User: The target is a bacterial anti-sigma factor antagonist.

Target sequence: MAFNIESEIINNAAKLTLIGELDGGTAPLFKEKIEEVAQAEISKLVLMMDQLEYMSSAGLRILVFAKQKMGSGVEIFLVGTQEMVNDTIEQTGLHHSFHLVESYDFHS

Starting nanobody sequence: EVQLVESGGGVVQPGGSLRLSCVASRITINDNFMAWYRQTPGNQRDWLATIFSPYFRLYADSVKGRFTVSRDNAKNTVYLQMNSLRPEDTALYYCRDNDYRYWGQGTLVTVSS

The two are predicted to dock like this:
Amino acid sequence: MAFNIESEIINNAAKLTLIGELDGGTAPLFKEKIEEVAQAEISKLVLMMDQLEYMSSAGLRILVFAKQKMGSGVEIFLVGTQEMVNDTIEQTGLHHSFHLVESYDFHS
Amino acid sequence: EVQLVESGGGVVQPGGSLRLSCVASRITINDNFMAWYRQTPGNQRDWLATIFSPYFRLYADSVKGRFTVSRDNAKNTVYLQMNSLRPEDTALYYCRDNDYRYWGQGTLVTVSS
């Protein structure tokens, strides 16, 4: 599946929708989107990951980058992570730095 | 064959310190995310620490402030400095290369008087 990433600002949240496979060839696209939304005045970064089927270590590095770039004032949510992607995150302990949830309400 | 070999385990009194090493062969660990785990009999491996970069490291609450993960890429080695050791730190300690998904064989740490 071809990788695609779409972004939208909803209230004080940046919504990024990740679709397909995130690897060394596609990780730069994810990084660019993180850099773009980091310029906005947001308090939440919400990654919609239910359609992300695969994430390599390159993708994981971009999650680390996002945590550092956004700083302590922005909460980061990983929504609907599939089992293999979730396992990749948890094996580094990185899940402790994020809110892993099944759904997110942008209007709450 | 690719191997991660842990060493530095042993018997130490409570309050003591140990430095564990994890040497990789047949791969270069470079910028790989490297992690330490421990396991007690009958339980799953518990995550302890991960080094993502020289400037970003994460620790489990149970070891934060007492354990420090570090790396020396010239020696292809990852370290776990364990200070203020407690009896509950007694376990088999493993390192893991998360980029290539390899485990080491483990090194035993026993903390008892």

Reply: All structures and binding effects discussed here are computed predictions, not measurements.

User: Numbering sequentially along each chain, the first candidate is N98I in CDR3, where the binder's Asn98 only grazes the target's Thr92. What happens?

Reply: Predicted binding is stronger, and this candidate becomes the reference. Ile98 packs against Thr92, probably because its branched hydrocarbon side chain suits the threonine's methyl group better than a polar amide does.

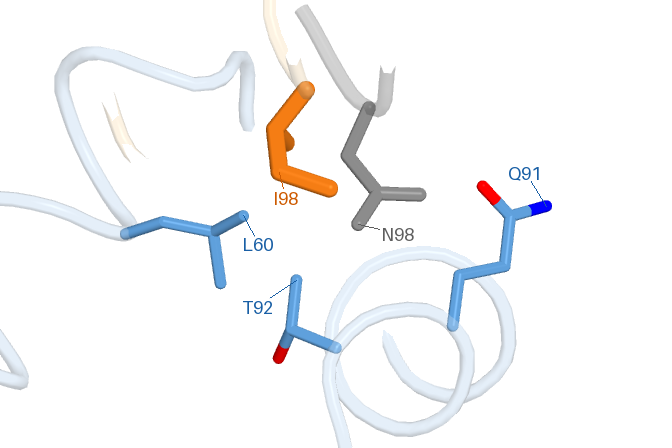
N98I near the target's Leu60, Gln91 and Thr92, with the old side chain gray, the new one orange and target residues blue. These views use one predicted model apiece and draw its polar contacts as dashes; only those that persist from model to model count as bonds in the text.

User: What about F33L with I98T? Phe33 in CDR1 rests on the target's Leu60, Arg61 and Val64, and Ile98 on its Thr92.

Reply: The pair is inferior by the score, so the reference stays. Leu33 trades Val64 for the target's Ser57, while Thr98 still touches Thr92. The binder's Trp47 also loses its hydrogen bond to the Thr92 backbone. Both side chains shrink, so either may cost hydrophobic packing.

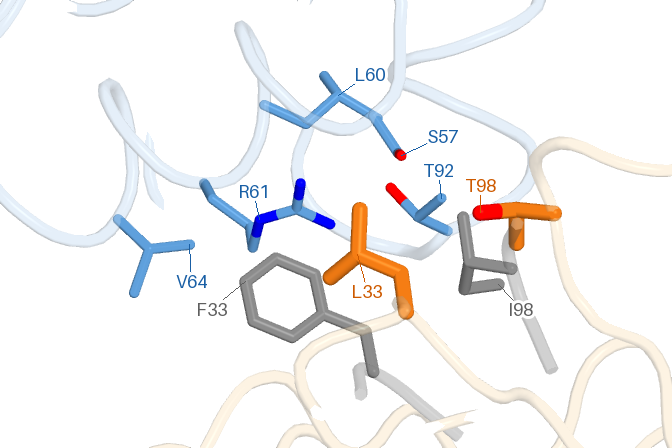
F33L and I98T with the target's Ser57, Leu60, Arg61, Val64 and Thr92.

User: And F33I with F52W? Besides Phe33, this replaces Phe52 in CDR2, which lies against the target's Val64, Thr92 and Leu94.

Reply: The modelled interaction gets weaker, and neither mutation is kept. Trp52 adds the target's Leu60 to those partners, but Ile33 reaches only its Ser57 and Arg61. The larger ring may not make up for the lost one, though the two effects cannot be separated.

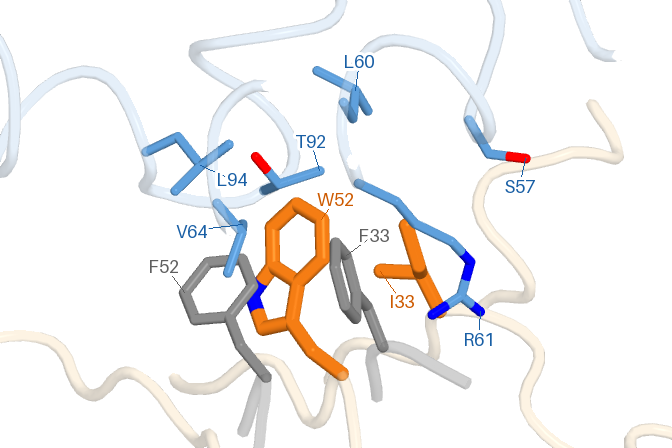
F52W and F33I with the target's Ser57, Leu60, Arg61, Val64, Thr92 and Leu94.

User: Suppose F52V is paired with L58Y. Phe52 and Leu58, both in CDR2, share contact with the target's Leu94.

Reply: Predicted binding is far weaker, and the candidate is dropped. Tyr58 still meets Leu94, but Val52 retains only the target's Val64. Valine seems too short to span this hydrophobic patch, and the tyrosine may contribute to the loss.

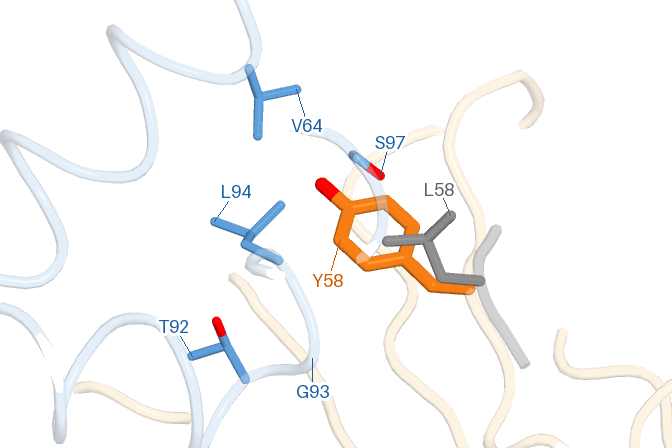
L58Y with the target's Val64, Thr92, Gly93, Leu94 and Ser97.

User: How do S53T and Y55T fare? In CDR2, Ser53 just brushes the target's Gln68, and Tyr55 has no lasting contact.

Reply: Together they are predicted to be advantageous, and both enter the reference. Each threonine forms a hydrogen bond with Gln68, whose amide can both donate and accept. Threonine's branching may help hold a hydroxyl in place, but neither mutation can be credited alone.

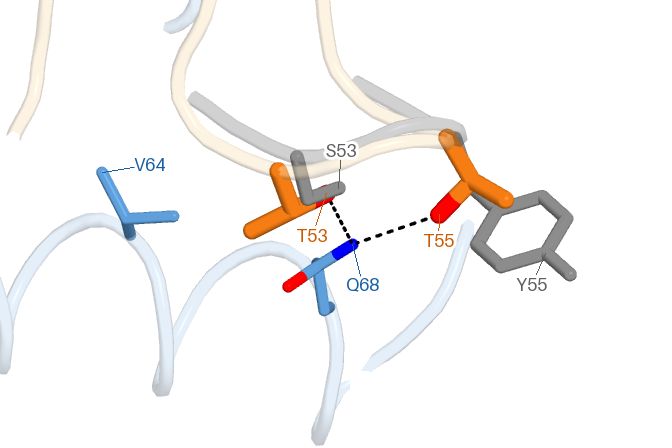
S53T and Y55T with the target's Val64 and Gln68.

User: Next is F52Y with D99T. Phe52 covers its hydrophobic patch, while Asp99 in CDR3 hydrogen-bonds to the target's Ser57 and forms a salt bridge with its Arg61.

Reply: This is predicted to be severely damaging and is discarded. No reliable binding pose emerges, so there are no new contacts to interpret. Removing the charge opposite Arg61 and bringing a hydroxyl into a nonpolar patch are both plausible causes.

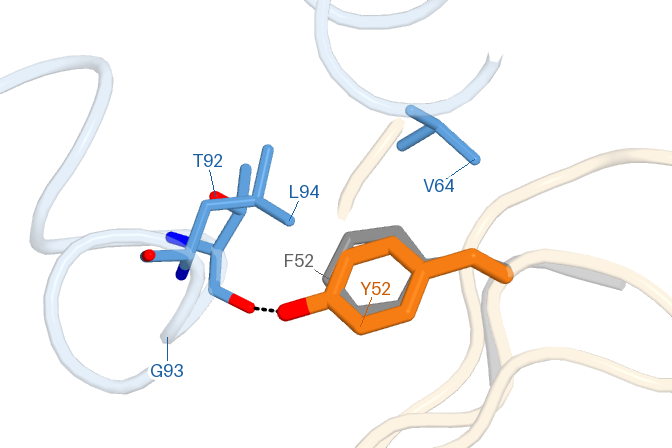
F52Y with the target's Val64, Thr92, Gly93 and Leu94.

User: What do F33Y and L58F do? Phe33 touches the target's Leu60, Arg61 and Val64, and Leu58 its Leu94.

Reply: The modelled interaction gets much weaker, leaving the reference unchanged. Tyr33 lets go of Leu60, Phe58 adds the target's His96, and the binder's Thr55 loses its bond to Gln68. Extra bulk at either position may disturb the fit.

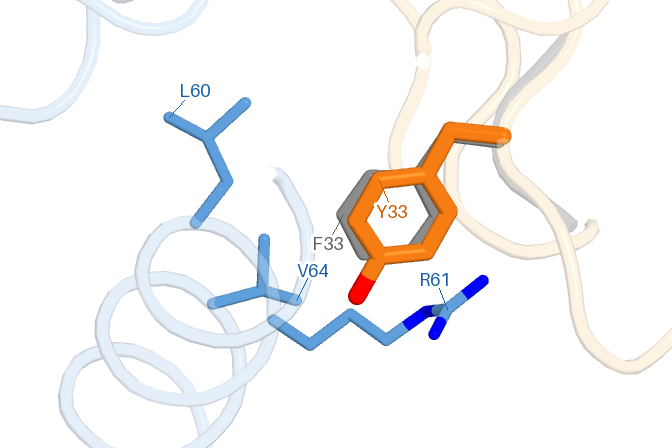
F33Y with the target's Leu60, Arg61 and Val64.

User: And F52W with L58N, replacing two binder residues that lean on the target's Leu94?

Reply: That candidate is far inferior by the score and is set aside. The pose shifts: Trp52 sits on the target's Arg61 and Val64, and Asn58 on its Gly93, so neither holds Leu94. The binder's Trp47 switches its hydrogen bond from the backbone of Thr92 to that of Gln91. The displacement may explain the loss, but does not show which mutation is responsible.

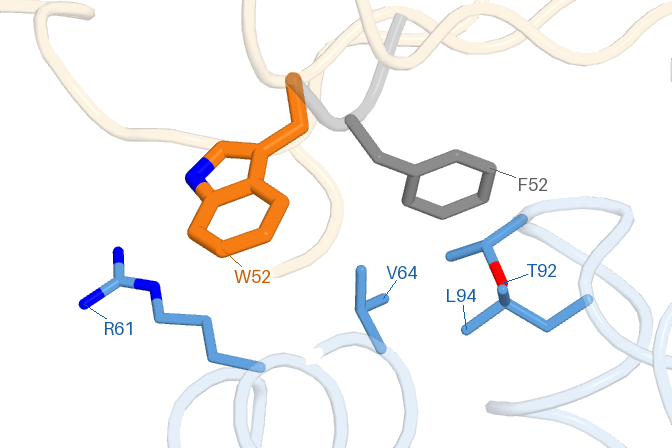
F52W with the target's Arg61, Val64, Thr92 and Leu94.

User: What about L58P with R96L? Leu58 contacts the target's Leu94, and the binder's Arg96 in CDR3 hydrogen-bonds to the target's Gln91.

Reply: Predicted binding is weaker, so neither is carried forward. Pro58 only skims the target's Gly93 and Ser97, Leu96 makes no steady contact, and the binder's Asp99 loses its bond to Ser57. Leucine's side chain cannot replace arginine as a hydrogen-bond donor, and proline may also strain the backbone.

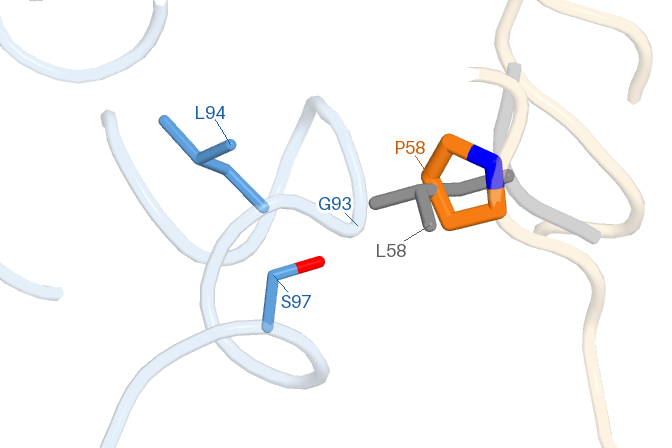
L58P with the target's Gly93, Leu94 and Ser97.

User: Consider T53V with D99N. Thr53 bonds to the target's Gln68, and Asp99 to its Ser57 and Arg61.

Reply: The modelled interaction gets far weaker, and the reference stands. Asn99 keeps the Ser57 hydrogen bond but, being neutral, forms no salt bridge. Val53 loses touch with the target, and the binder's Phe52 slips off Thr92 and Leu94. Either lost polar contact could matter.

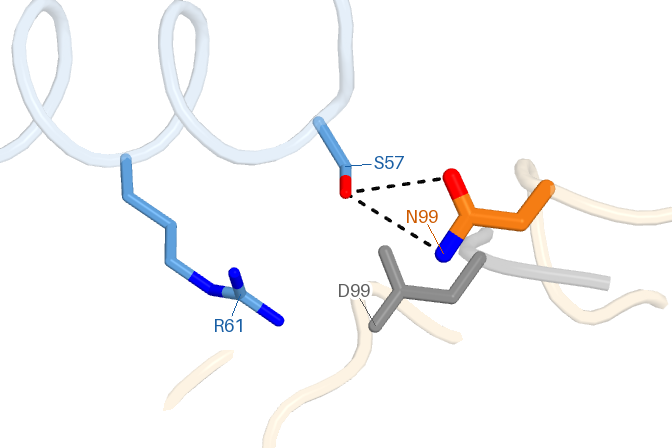
D99N with the target's Ser57 and Arg61.

User: What if T53V comes alone, changing only that partner of the target's Gln68?

Reply: It is predicted to be strongly damaging by itself and is rejected. Val53 has no steady contact, the binder's Thr55 also releases Gln68, and Phe52 again leaves the target's Thr92 and Leu94 for Arg61. Valine has threonine's shape without its hydroxyl, so that polar group probably helps position CDR2. The previous loss therefore says little about D99N.

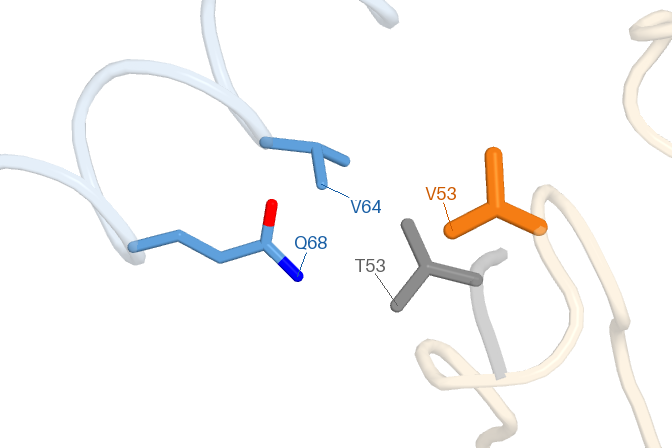
T53V with the target's Val64 and Gln68.

User: And F52W alone, where Phe52 packs against the target's Val64, Thr92 and Leu94?

Reply: Predicted binding is much weaker, so phenylalanine stays. Trp52 keeps Val64 but exchanges the other two for Arg61. Nearby, the binder's Thr55 and Phe56 lose the target's Gln68 and Lys67, respectively. The larger ring seems to fit poorly, unsettling the loop around it.

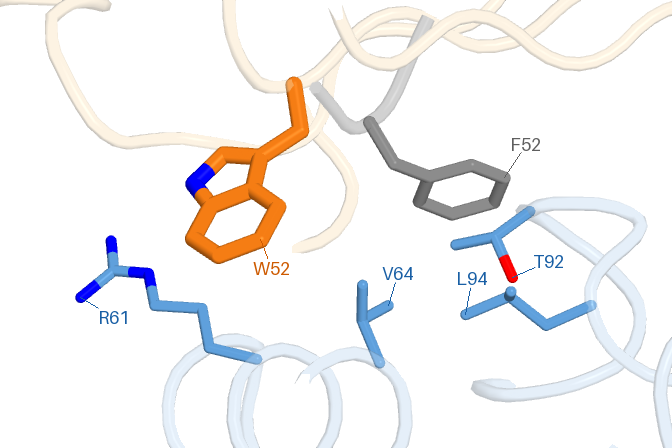
F52W with the target's Arg61, Val64, Thr92 and Leu94.

User: Now F52W comes with F33G, removing the neighbouring ring that touches the target's Leu60, Arg61 and Val64. What follows?

Reply: By the score it is far inferior, and it is not adopted. Trp52 spreads over those three residues plus Thr92 and Leu94, but Gly33 has no steady contact, and the binder's Asp31 loses its backbone hydrogen bond to Arg61. Tryptophan apparently uses the vacated space without replacing what two phenylalanines provide.

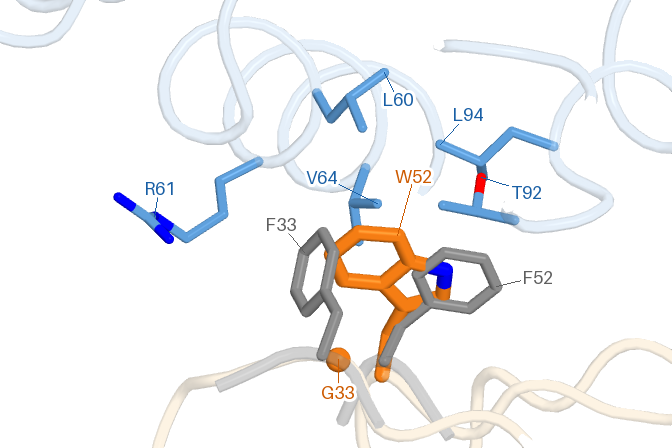
F52W and F33G with the target's Leu60, Arg61, Val64, Thr92 and Leu94.

User: How does L58Y behave alone, in place of the leucine on the target's Leu94?

Reply: The modelled interaction gets considerably weaker, and the reference is unchanged. Tyr58 keeps Leu94 and adds a hydrogen bond to the target's Ser97. However, the binder's Phe52 leaves Thr92 and Leu94, and Thr55 releases Gln68. A ring here may crowd its neighbours, which would also fit the candidate containing Phe58.

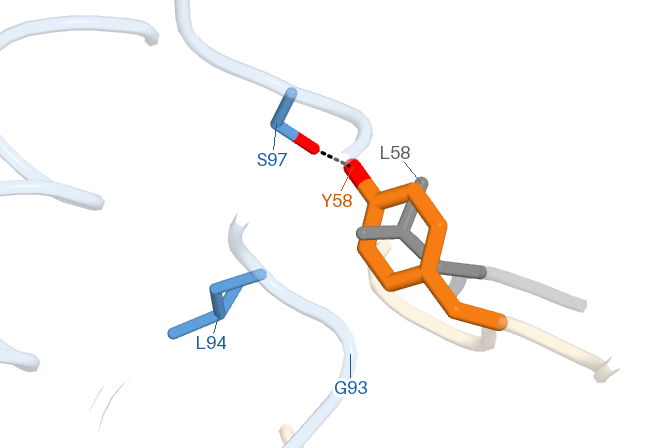
L58Y with the target's Gly93, Leu94 and Ser97.

User: What about L58M with R96N? The binder's Leu58 touches the target's Leu94, and its Arg96 bonds to the target's Gln91.

Reply: The pair is predicted to be highly damaging and is dropped. Met58 moves from Leu94 to the target's His96, and the binder's Asn96 has no lasting contact, probably being too short to reach Gln91. Both replacements of Arg96 accompany losses, though position 58 changes each time too.

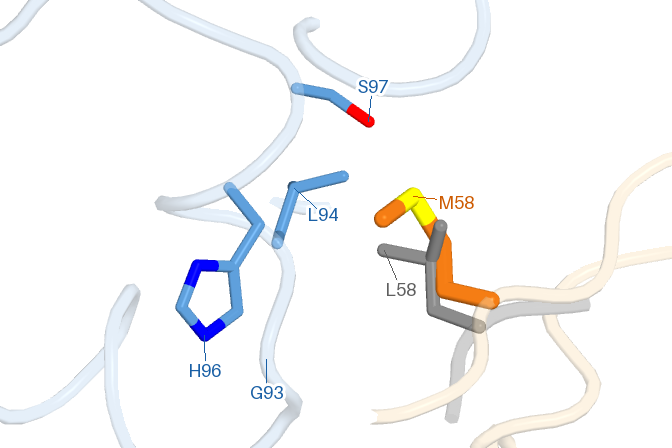
L58M with the target's Gly93, Leu94, His96 and Ser97.

User: Then L58N with R101D? Leu58 still rests on the target's Leu94, while Arg101 in CDR3 has no steady partner.

Reply: Predicted binding is stronger, making this the new reference. Asn58 hydrogen-bonds to the target's Gly93 backbone and Ser97, and packs against its His96. A compact amide seems to suit this polar edge, even though the binder's Thr55 loses Gln68 and Phe52 loses Thr92. The earlier loss with Asn58 may then reflect F52W. Asp101 makes no steady contact, but could still contribute by changing the binder's charge, so the credit stays with the pair.

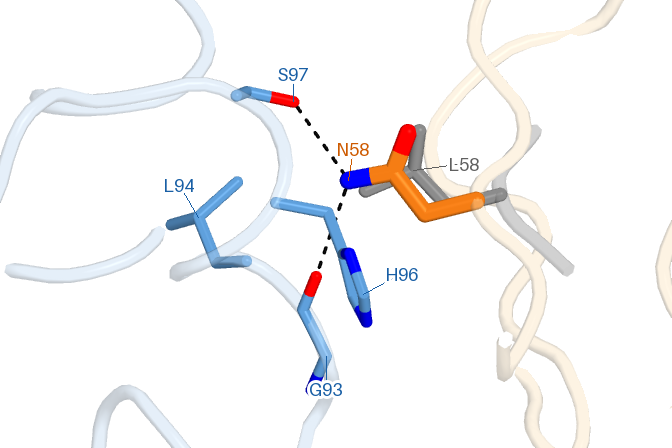
L58N with the target's Gly93, Leu94, His96 and Ser97.

User: What do F52S and F56L do? Phe52 now contacts the target's Val64 and Leu94. Phe56, also in CDR2, touches those two plus Lys67, Gln68 and Ser97.

Reply: They are inferior by the score, and neither is retained. Ser52 keeps only Val64, Leu56 keeps Val64 and Lys67, and the binder's Asn58 loses its bond to Gly93. Removing both rings probably leaves the hydrophobic patch poorly covered.

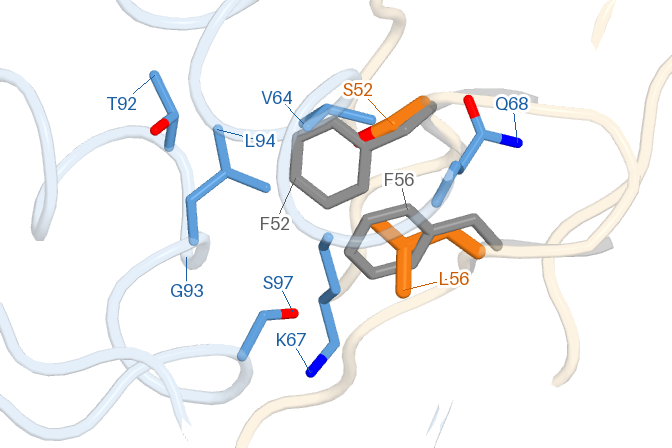
F56L and F52S with the target's Val64, Lys67, Gln68, Thr92, Gly93, Leu94 and Ser97.

User: And T50S with F56I? Thr50 in CDR2 hydrogen-bonds to the backbone of the target's Thr92, and Phe56 has the broad footprint just described.

Reply: The modelled interaction gets stronger, and both mutations join the reference. Ser50 preserves the hydrogen bond, while Ile56 touches only the target's Lys67. The binder's Phe52 regains Thr92 and adds Gly93, and Thr53 now packs against Gln68 instead of bonding to it. Trimming two neighbours may let Phe52 settle better, though neither mutation is tested alone.

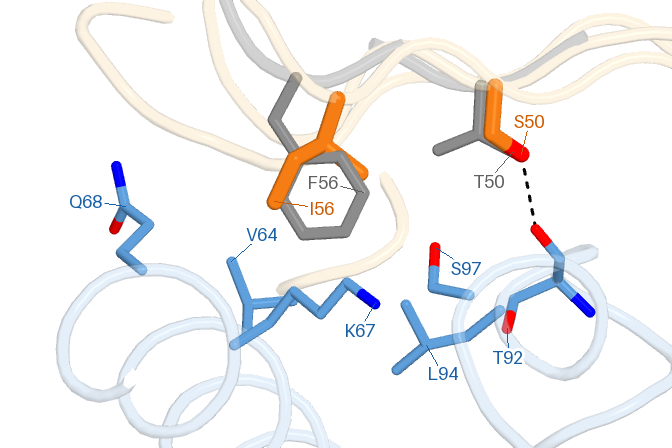
F56I and T50S with the target's Val64, Lys67, Gln68, Thr92, Leu94 and Ser97.

User: What about F33Y alone, with Phe33 now lying on the target's Arg61 and Val64?

Reply: It is predicted to be damaging, so Phe33 remains. Tyr33 touches the same residues, but the binder's Asp99 loses a backbone hydrogen bond with Ser57 and its packing against Arg61. The added hydroxyl may nudge CDR3 aside.

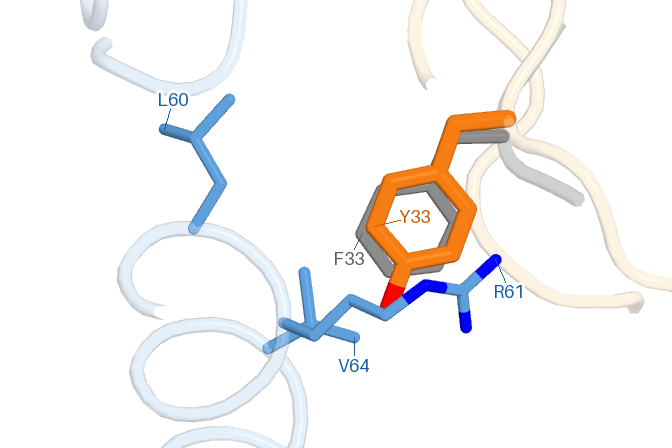
F33Y with the target's Leu60, Arg61 and Val64.

User: Which design is best overall, and what does this target want from a binder?

Reply: The best carries T50S, S53T, Y55T, F56I, L58N, N98I and R101D. Its predicted binding is far stronger than the starting nanobody's, and its interface is modelled with confidence.

Final sequence: EVQLVESGGGVVQPGGSLRLSCVASRITINDNFMAWYRQTPGNQRDWLASIFTPTIRNYADSVKGRFTVSRDNAKNTVYLQMNSLRPEDTALYYCRDIDYDYWGQGTLVTVSS

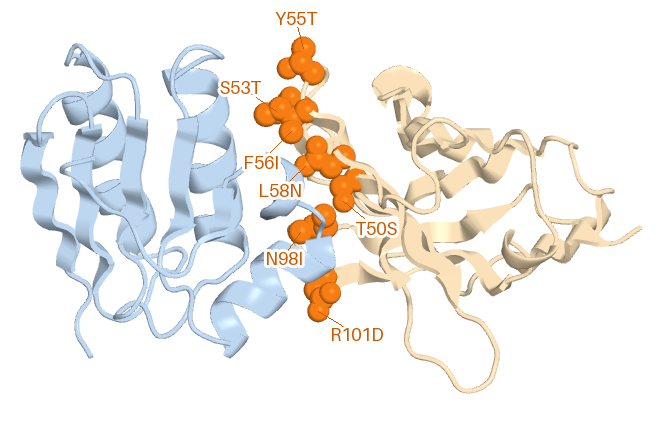
The final complex, with the target pale blue, the binder pale orange and side chains that differ from the start as orange spheres.

The predictions favor a hydrophobic core on the target's helices: the binder's Phe33 on Arg61 and Val64, Phe52 on Val64, Thr92, Gly93 and Leu94, and Ile98 on Thr92. Smaller neighbours, Ser50 and Ile56, suit that core when introduced together.

Around it, they favor compact polar side chains: the binder's Thr53 beside the target's Gln68, Asn58 bonding to its Gly93 and Ser97, and a negative Asp99 opposite its Arg61. The target's backbone supplies further anchors, with Gln91 bonding to the framework's Tyr37, and Thr92 to Trp47 and Ser50.

They disfavor tyrosine at binder positions 33 and 58, tryptophan at 52 and valine at 53, each damaging on its own. Shrinking Phe33 or Phe52, or replacing Arg96 or Asp99, also looks unwise, although that evidence comes only from paired mutations. Above all, the predictions favor a side chain that leaves its neighbours well seated over one that merely adds contacts.